# Side-chain chemistry at the interface of a minibinder and a phasin domain protein

The starting design was a helical minibinder of 94 residues, which laid its first two helices against a largely helical surface of a bacterial phasin domain-containing protein. All structures and binding effects described here were computed, and only experiments could confirm them.

Target sequence: MSIDISKVFKDMANIAGQSLQGEGVELGDEFRSALERNKASIAELVEARTFGDINQEDFDVEIAREKEVLQAELIGLEIAGKAAVQKAVNSAMNVLSSAVSAAL

Starting binder sequence: SRLEILQHNYLVLDDAFQIKKARLRKHIAKGNPKKVAIFKEIIQTVLDLFTDLQSKFEKLLAGNQGDPDVVRQSREMLELIAAKKAEIRAVLAE

In silico complex, binder last:
């Protein structure tokens, strides 16, 4: 079972963009940049989980760490509040987790 | 505070580094060169993020010269970041 990782990243960016509509264009652009910066790390987790190299518990722990890295990047820019950043990151990573769950 | 936010970001990045380092060493031991290259790319991203964090502490230090606690703690964090970046570079050379 394979996952279209390009589509998943597109869906993540779209849902985060919807979540950030009231926060200004700058935050949306920075979110896309943060996703691109961390794409290799996230894609590796998706591959490892779908090929059975890591179990669900390890995947969930690694996903939580990826969320924290994205939050650190975006909160550190001082262009949006912590709550708005957390909401956008959670929404995007839920898209990822749902896509992985559906492929298993 | 800005200082506390950046201090927390250091801990987040260090935790990510430790997990990715463990994964890299596992794949080196297995002799999987494709995975080794992938994890070196991932760890390079973490190094770049520490460089960004270093810049942010430098700006915090420069902008807060009148606050001795911010100056002292920012200098301490800059020393920690420099040491961490050296550790990461050593791991990348494995």
């Amino acid at each position: 079972m394979s996952i279209d990782i390009s589509k998943v990243f597109k869906d993540m960016a779209n849902i985060a963009g919807q979540s950030l509509q009231g926060e200004g264009v700058e935050l949306g652009d920075e979110f896309r940049s943060a996703l691109e910066r961390n794409k290799a790390s996230i894609a590796e987790l998706v591959e490892a989980r779908t090929f059975g190299d890591i179990n669900q518990e390890d995947f969930d722990v690694e996903i939580a760490r990826e969320k924290e890295v994205l939050q650190a990047e975006l909160i550190g820019l001082e262009i949006a509040g912590k709550a708005a950043v957390q909401k956008a990151v959670n929404s995007a990573m839920n898209v990822l987790s749902s896509a992985v769950s559906a492929a298993l | 505070s800005r200082l506390e936010i950046l201090q927390h970001n250091y801990l987040v990045l260090d935790d990510a580094f430790q997990i990715k380092k463990a994964r890299l060493r596992k794949h080196i031991a297995k002799g999987n060169p494709k995975k080794v290259a992938i994890f070196k790319e991932i760890i390079q991203t973490v190094l770049d993020l520490f460089t960004d964090l270093q810049s942010k502490f430098e700006k915090l230090l420069a902008g807060n010269q009148g606050d001795p606690d911010v100056v002292r703690q920012s200098r301490e964090m800059l020393e920690l970041i420099a040491a961490k970046k050296a550790e990461i570079r050593a791991v990348l050379a494995e």

Along helix 1, binder Arg2 and Asn9 hydrogen-bonded to the target backbone, Val12 rested against a patch around target Val69, and Asp15 and Ile19 met target Arg65. Binder Lys20 and Arg23 paired with target glutamates. On helix 2, Lys35, Ile38, Phe39 and Ile42 gathered around target Glu44, while Thr45, Leu49 and Lys56 touched target Arg37, Glu73 and Gly76, respectively.

Each mutant was made from, and compared with, the best design up to that point, called the incumbent.

## The middle of the two-helix face

The Ile42Trp mutant was predicted to bind far more weakly than the starting design. Ile42, on helix 2, had fitted against target Ala40, Ser41 and Glu44, whereas the mutant could not be placed reliably on the target. The indole ring was probably too large for a spot where the two proteins lay close together.

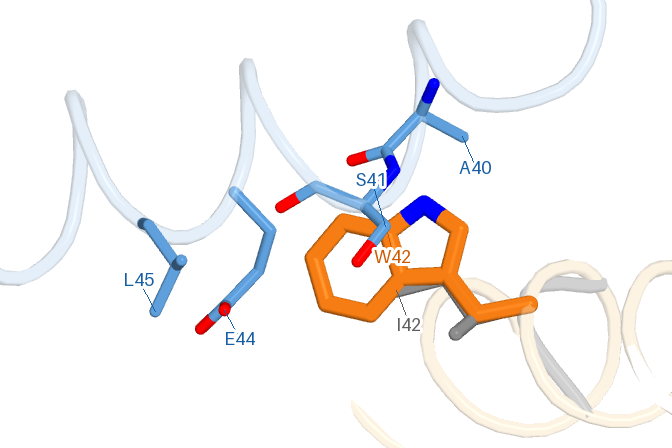
Ile42Trp laid onto the earlier design's pose, with the old side chain in gray, the new one in orange and target Ala40, Ser41, Glu44 and Leu45 in blue. Here and below, any dashes link polar atoms that lie close in one sampled model; some don't hold up in repeat predictions, and the text doesn't count them.

Lys20Asn, on helix 1, was computed to be highly unfavorable. The lysine had formed a hydrogen bond to target Ser41 and salt bridges to target Glu62 and Glu66, and without it no dependable complex emerged. Asparagine is short and neutral, so it presumably could neither span these partners nor complement the acidic ones.

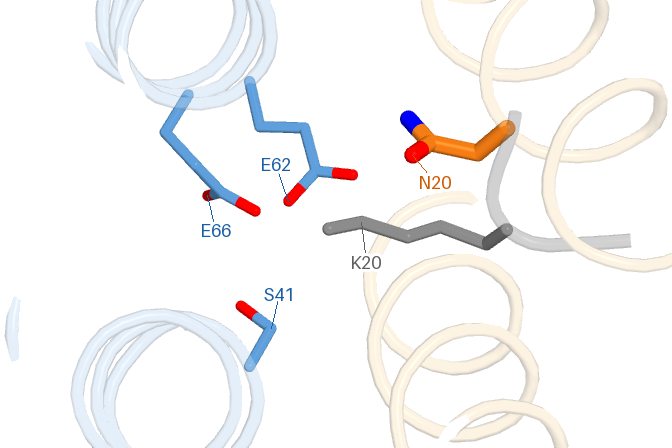
Lys20Asn beside target Ser41, Glu62 and Glu66.

Ile19Glu gave a much poorer predicted binder. The isoleucine, on helix 1, had lain against target Arg65, but the mutant's position on the target was uncertain. Although glutamate can pair with arginine, an arginine also has a hydrocarbon stem, and nonpolar contact may have been worth more here than an opposite charge.

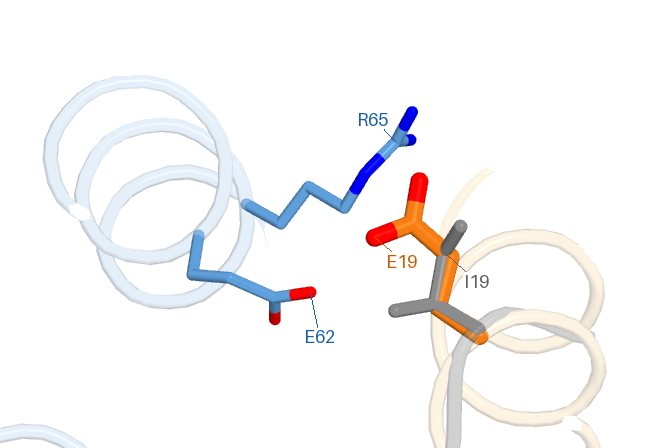
Ile19Glu superimposed on the earlier design's pose, with target Glu62 and Arg65.

Val12Asn was predicted to impair binding severely. Val12 had nestled among target Glu68, Val69 and Ala72, and the mutant yielded no trustworthy bound arrangement. Asparagine is not much larger than valine, so polarity was the likelier cause: an amide removed from water needs hydrogen-bond partners, which valine and alanine side chains cannot supply.

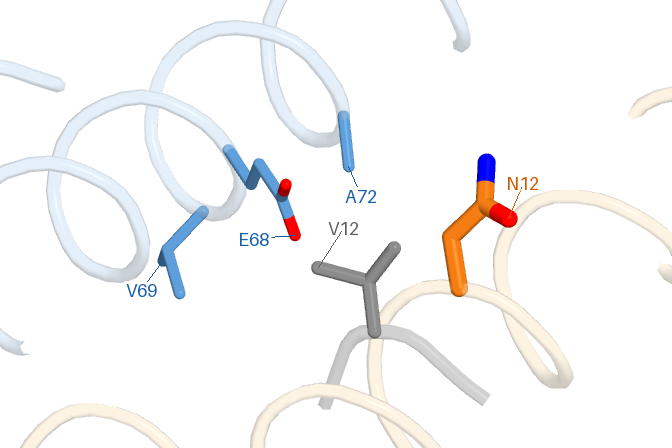
Val12Asn facing target Glu68, Val69 and Ala72.

With Glu41Arg, on helix 2, the design was predicted to bind much more weakly. Glu41 had touched target Ala40; the arginine instead lay against target Glu44 and formed a salt bridge with it, and the binder shifted. Binder Arg23 and Lys35 lost their own bridges to Glu44, and Lys20 lost its hydrogen bond to target Ser41. Binder Ile5, Leu13 and Arg23 gained contacts with target Glu78, Val69 and Asp58, respectively, apparently too little to compensate. The new charge seems to have competed for a partner that was already engaged.

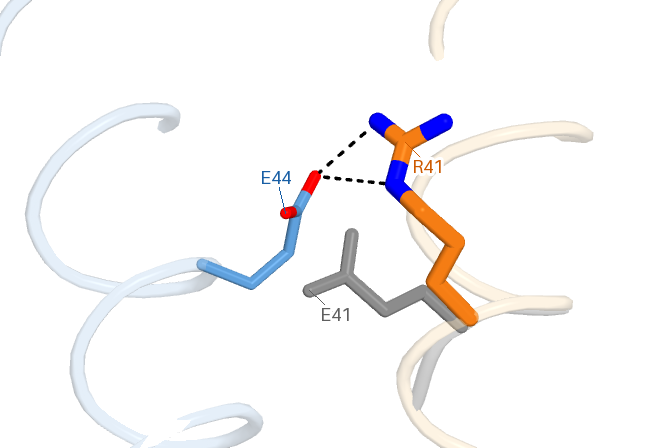
Glu41Arg and target Glu44, with the old binder laid onto the new pose.

Ile42Gln was a poorer predicted binder than the incumbent. The glutamine touched target Ser41 and hydrogen-bonded to it, but gave up the isoleucine's contacts with target Ala40 and Glu44. Elsewhere, binder Arg23 gained a salt bridge to target Glu62. The added polar interactions evidently did not repay the loss of broader packing.

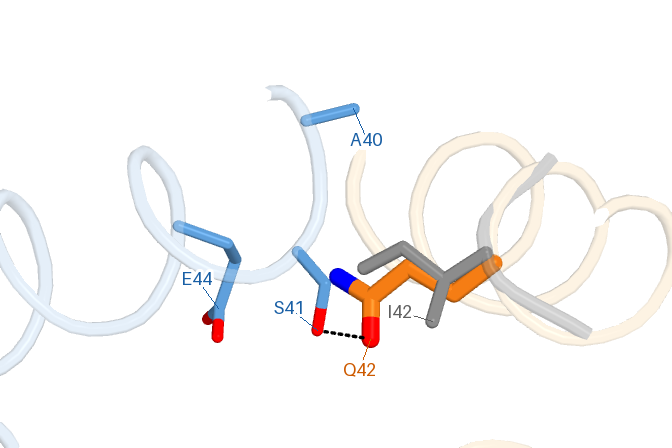
Ile42Gln near target Ala40, Ser41 and Glu44.

Val12Met was computed to be strongly unfavorable. In place of the valine's fit against target Glu68, Val69 and Ala72, there was no well-defined binding mode. Methionine is nonpolar but longer and more flexible than valine. Taken with Val12Asn, the result suggested that this site needed compactness as well as hydrophobicity.

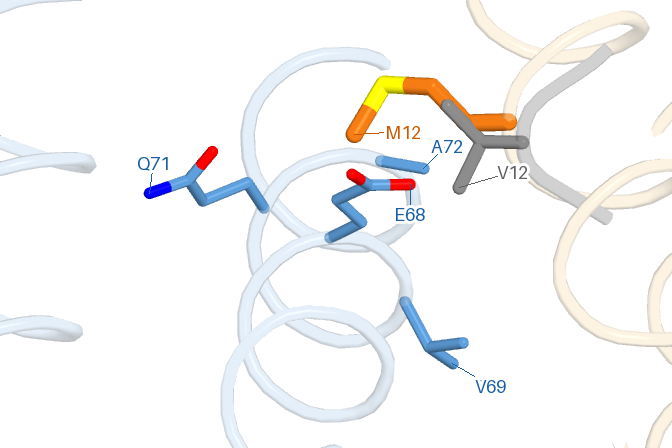
Val12Met with target Glu68, Val69, Gln71 and Ala72.

## Along helix 1

Arg23His was predicted to weaken binding greatly. Arg23 had reached target Glu44 through a salt bridge, and the mutant could not be positioned with any certainty. Histidine is shorter and mostly uncharged at neutral pH, so it probably lacked both the reach and the charge for this acidic region.

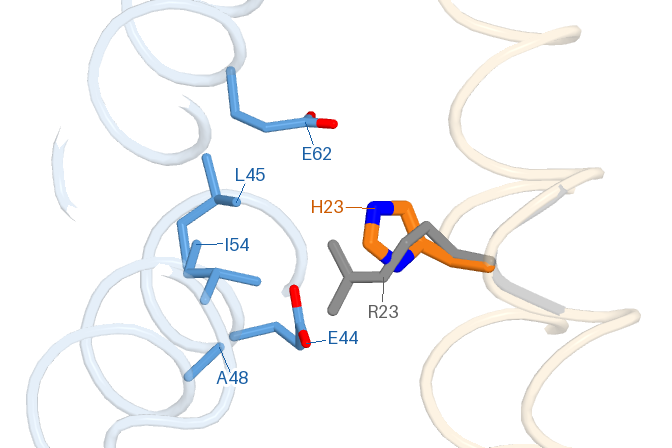
Arg23His overlaid on the earlier design's pose, with target Glu44, Leu45, Ala48, Ile54 and Glu62.

The Ile5Thr mutant was predicted to bind more tightly. Both the old and the new side chain only grazed target Ile75, so the contacts at this position did not explain the gain. A smaller, more polar residue may simply have suited the edge of the interface. This mutant became the incumbent, and Thr5 was carried forward.

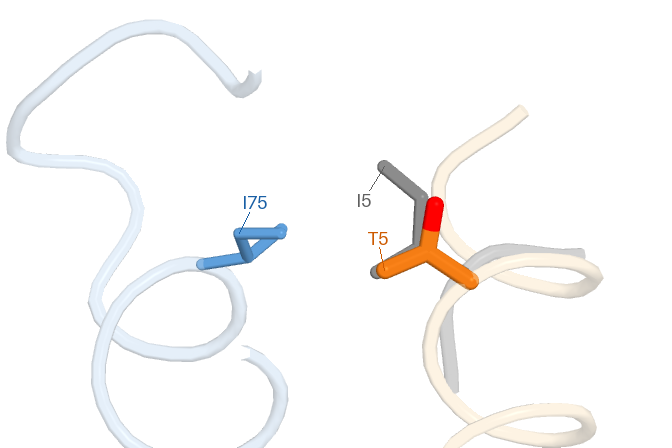
Ile5Thr next to target Ile75.

Ile19Asp was a far poorer predicted binder than the new incumbent. Once the isoleucine that leaned on target Arg65 was replaced, no credible complex was obtained. Acidic residues of different lengths had now fared alike at this position, which pointed to the loss of nonpolar surface as a shared cause. Aspartate's low helix propensity may have added to the cost.

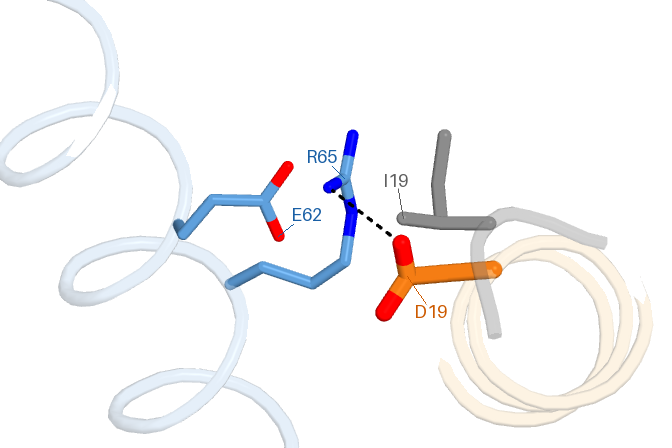
Ile19Asp with target Glu62 and Arg65.

Asp15Gln was predicted to impair binding. The aspartate's salt bridge to target Arg65 became a hydrogen bond from a neutral amide. Binder Lys20 picked up a bridge to target Glu62, which this incumbent lacked, and binder Glu41 lost touch with target Ala40. Charge appeared to matter at position 15, so the same target arginine seemed to favor an acid there and a hydrocarbon one helical turn away, at position 19.

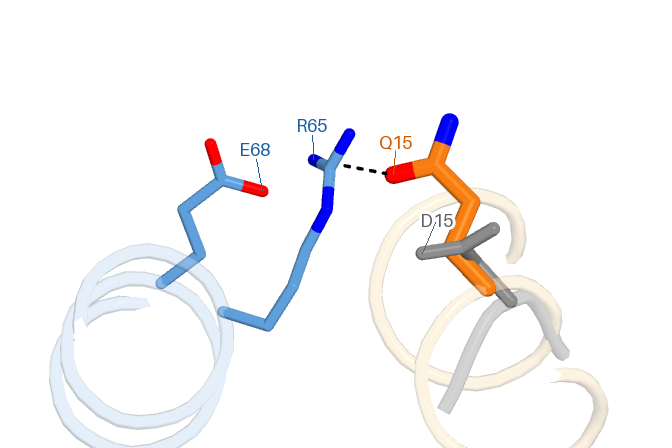
Asp15Gln alongside target Arg65 and Glu68.

Ala16Leu was computed to be very unfavorable. Alanine had scarcely reached target Arg65 and Val69, whereas leucine packed against both. Binder Asp15 also gained packing with target Arg65 and Lys20 a bridge to target Glu62, while Glu41 left target Ala40. These mostly added contacts did not account for the result. One possibility is that the larger side chain crowded a place where the helices needed to approach closely.

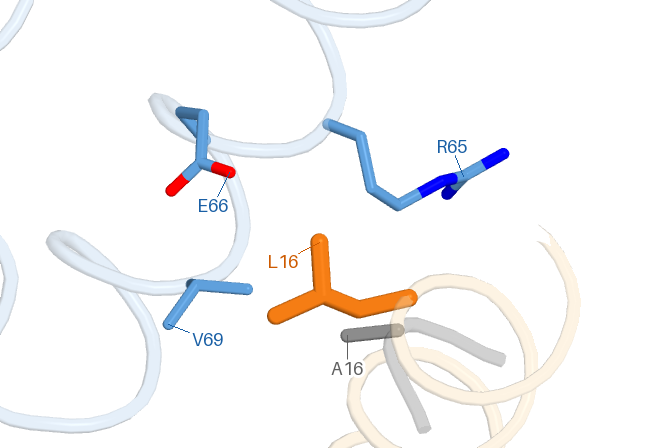
Ala16Leu opposite target Arg65, Glu66 and Val69.

The Lys20Leu mutant was predicted to bind far more weakly. In the incumbent, Lys20 hydrogen-bonded to target Ser41 and paired with target Glu66; with leucine, the binder had no reliable placement. Neither a neutral amide nor a hydrocarbon had been able to stand in for this lysine, which implied a need for its charged tip at the end of a long chain.

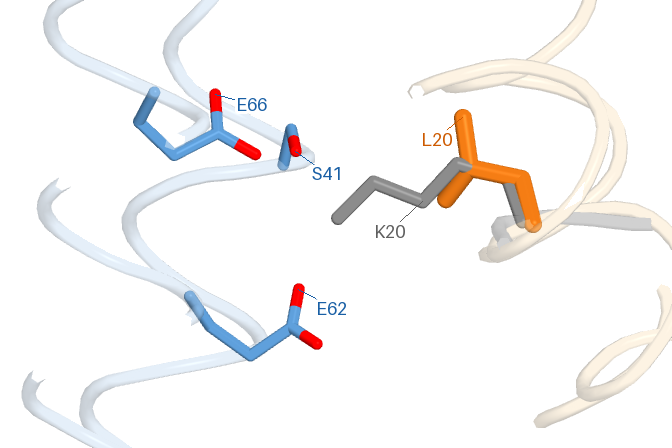
Lys20Leu set onto the earlier design's pose, with target Ser41, Glu62 and Glu66.

## The contact face of helix 2

Phe39Trp was predicted to improve binding. Phenylalanine had rested against target Glu44, and tryptophan kept that contact while adding a hydrogen bond to the same residue. Its ring offers both a broad surface and an NH donor, a plausible match for a glutamate's stem and carboxylate. The gain came even though binder Glu41 lost contact with target Ala40, and binder Ile42 with target Glu44. The mutant, carrying Thr5 and Trp39, became the incumbent.

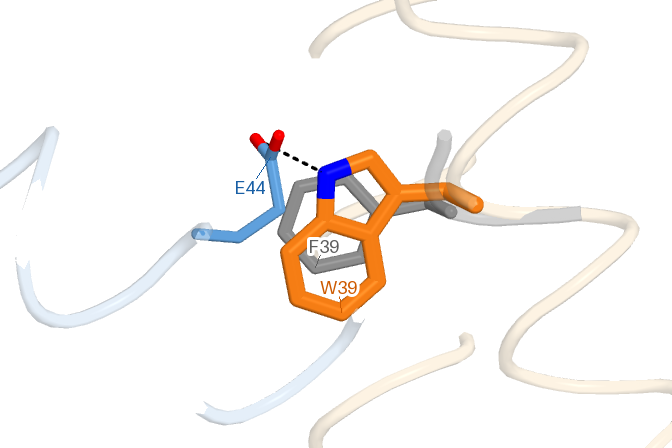
Phe39Trp and target Glu44.

Ile42Thr was computed to be unfavorable. Threonine touched target Ala40 and Ser41, just as isoleucine did in the incumbent, so a change of partners was not the explanation. It keeps isoleucine's branching but is smaller and bears a hydroxyl group. Together with the tryptophan and glutamine mutants, it suggested that position 42 was best filled by a hydrocarbon of moderate size.

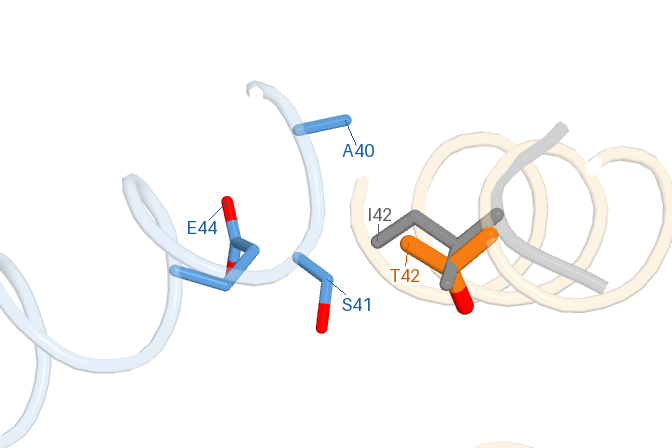
Ile42Thr beside target Ala40, Ser41 and Glu44.

Leu49Asn made a poorer predicted binder. Leucine had lain against target Glu73, and asparagine retained that contact and added a hydrogen bond, but binder Lys20 lost its bond to target Ser41. Unlike Phe39Trp, this mutation acquired a hydrogen bond at the expense of nonpolar surface. That trade, or asparagine's weaker preference for helices, may explain the decline.

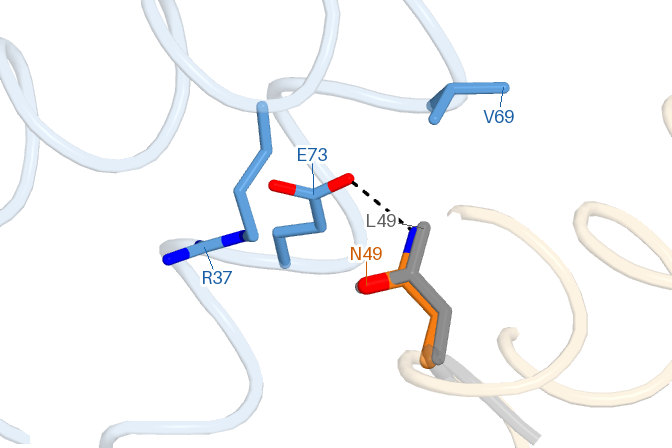
Leu49Asn with target Arg37, Val69 and Glu73.

## Outer positions and the acidic patch

Leu80Lys left predicted binding about the same, and the incumbent was retained. Position 80 lay on helix 3, where neither leucine nor lysine made lasting contact with the target. An added positive charge seemed to offer little without a partner in reach.

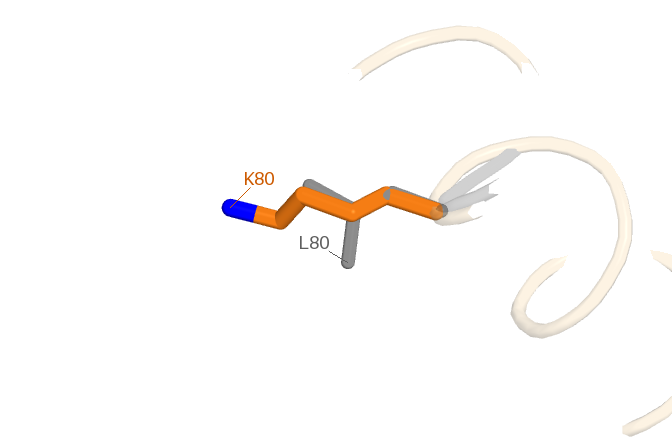
Leu80Lys, with no target residue close enough to be drawn.

Lys40His was computed to be essentially neutral and was not carried forward. Although it adjoined Trp39 on helix 2, position 40 had no persistent target contact with either side chain. Successive residues in a helix point about 100 degrees apart, so sequence neighbors can have very different roles.

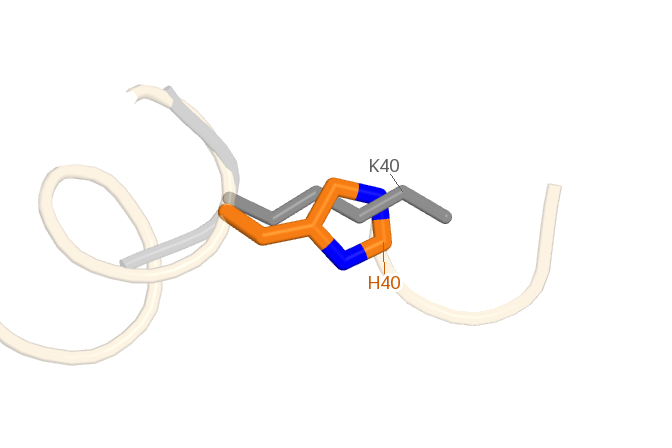
Lys40His, with no target residue near enough to appear.

The Arg23Lys mutant was predicted to bind about as tightly as the incumbent, which stayed in place. In that design, Arg23 lay against target Glu62 and formed a salt bridge with it, rather than with Glu44 as at the start. Lysine preserved the bridge without the packing. Set beside Arg23His, which was made in an earlier background, this suggested that a long, positively charged side chain mattered more than arginine itself.

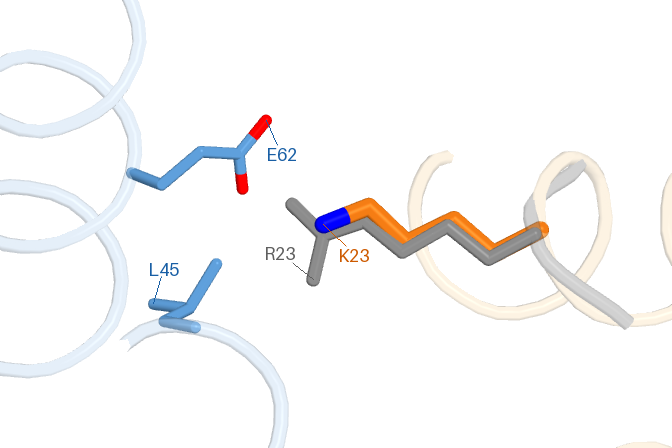
Arg23Lys near target Leu45 and Glu62.

## The interface as a whole

The best design of the series combined Ile5Thr and Phe39Trp, and it was predicted to bind far more tightly than the starting design. Its interface was modelled with confidence.

Final binder sequence: SRLETLQHNYLVLDDAFQIKKARLRKHIAKGNPKKVAIWKEIIQTVLDLFTDLQSKFEKLLAGNQGDPDVVRQSREMLELIAAKKAEIRAVLAE

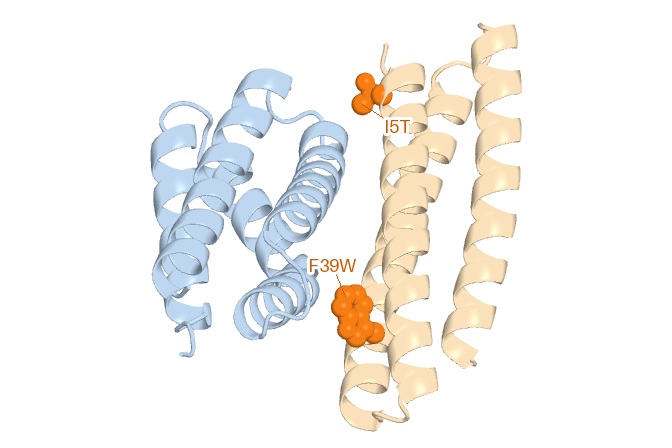
The whole final complex, with the target in pale blue, the binder in pale orange and the side chains that differ from the start as orange spheres.

The predictions favored a binder that met this target's charges at particular positions: Lys20 toward target Ser41 and Glu66, arginine or lysine at 23 toward target Glu62, and Asp15 toward target Arg65. Around these they favored nonpolar side chains of fitting size, namely Val12 against the target's Val69 patch, Ile19 against target Arg65, Ile42 against target Ala40 and Ser41, and Leu49 against target Glu73. Alanine was preferred to leucine at binder position 16, and threonine to isoleucine at 5. At 39, tryptophan supplied both packing and a hydrogen bond to target Glu44.

Binder Arg2 and Asn9 bonded to the target backbone at Gly76 and Ala72, binder Lys35 bridged to target Glu44 and Glu47, and binder Ile38, Thr45 and Lys56 added packing. These positions were never varied, so their preferences remained untested.

The predictions disfavored extra bulk at binder positions 12, 16 and 42, polar or acidic replacements at 12, 19, 42 and 49, loss of charge at 15, 20 and 23, and an arginine at 41 that appeared to compete for target Glu44. On this surface, a new hydrogen bond or salt bridge was generally not predicted to help when it cost a well-fitted nonpolar side chain or displaced an existing charge pair.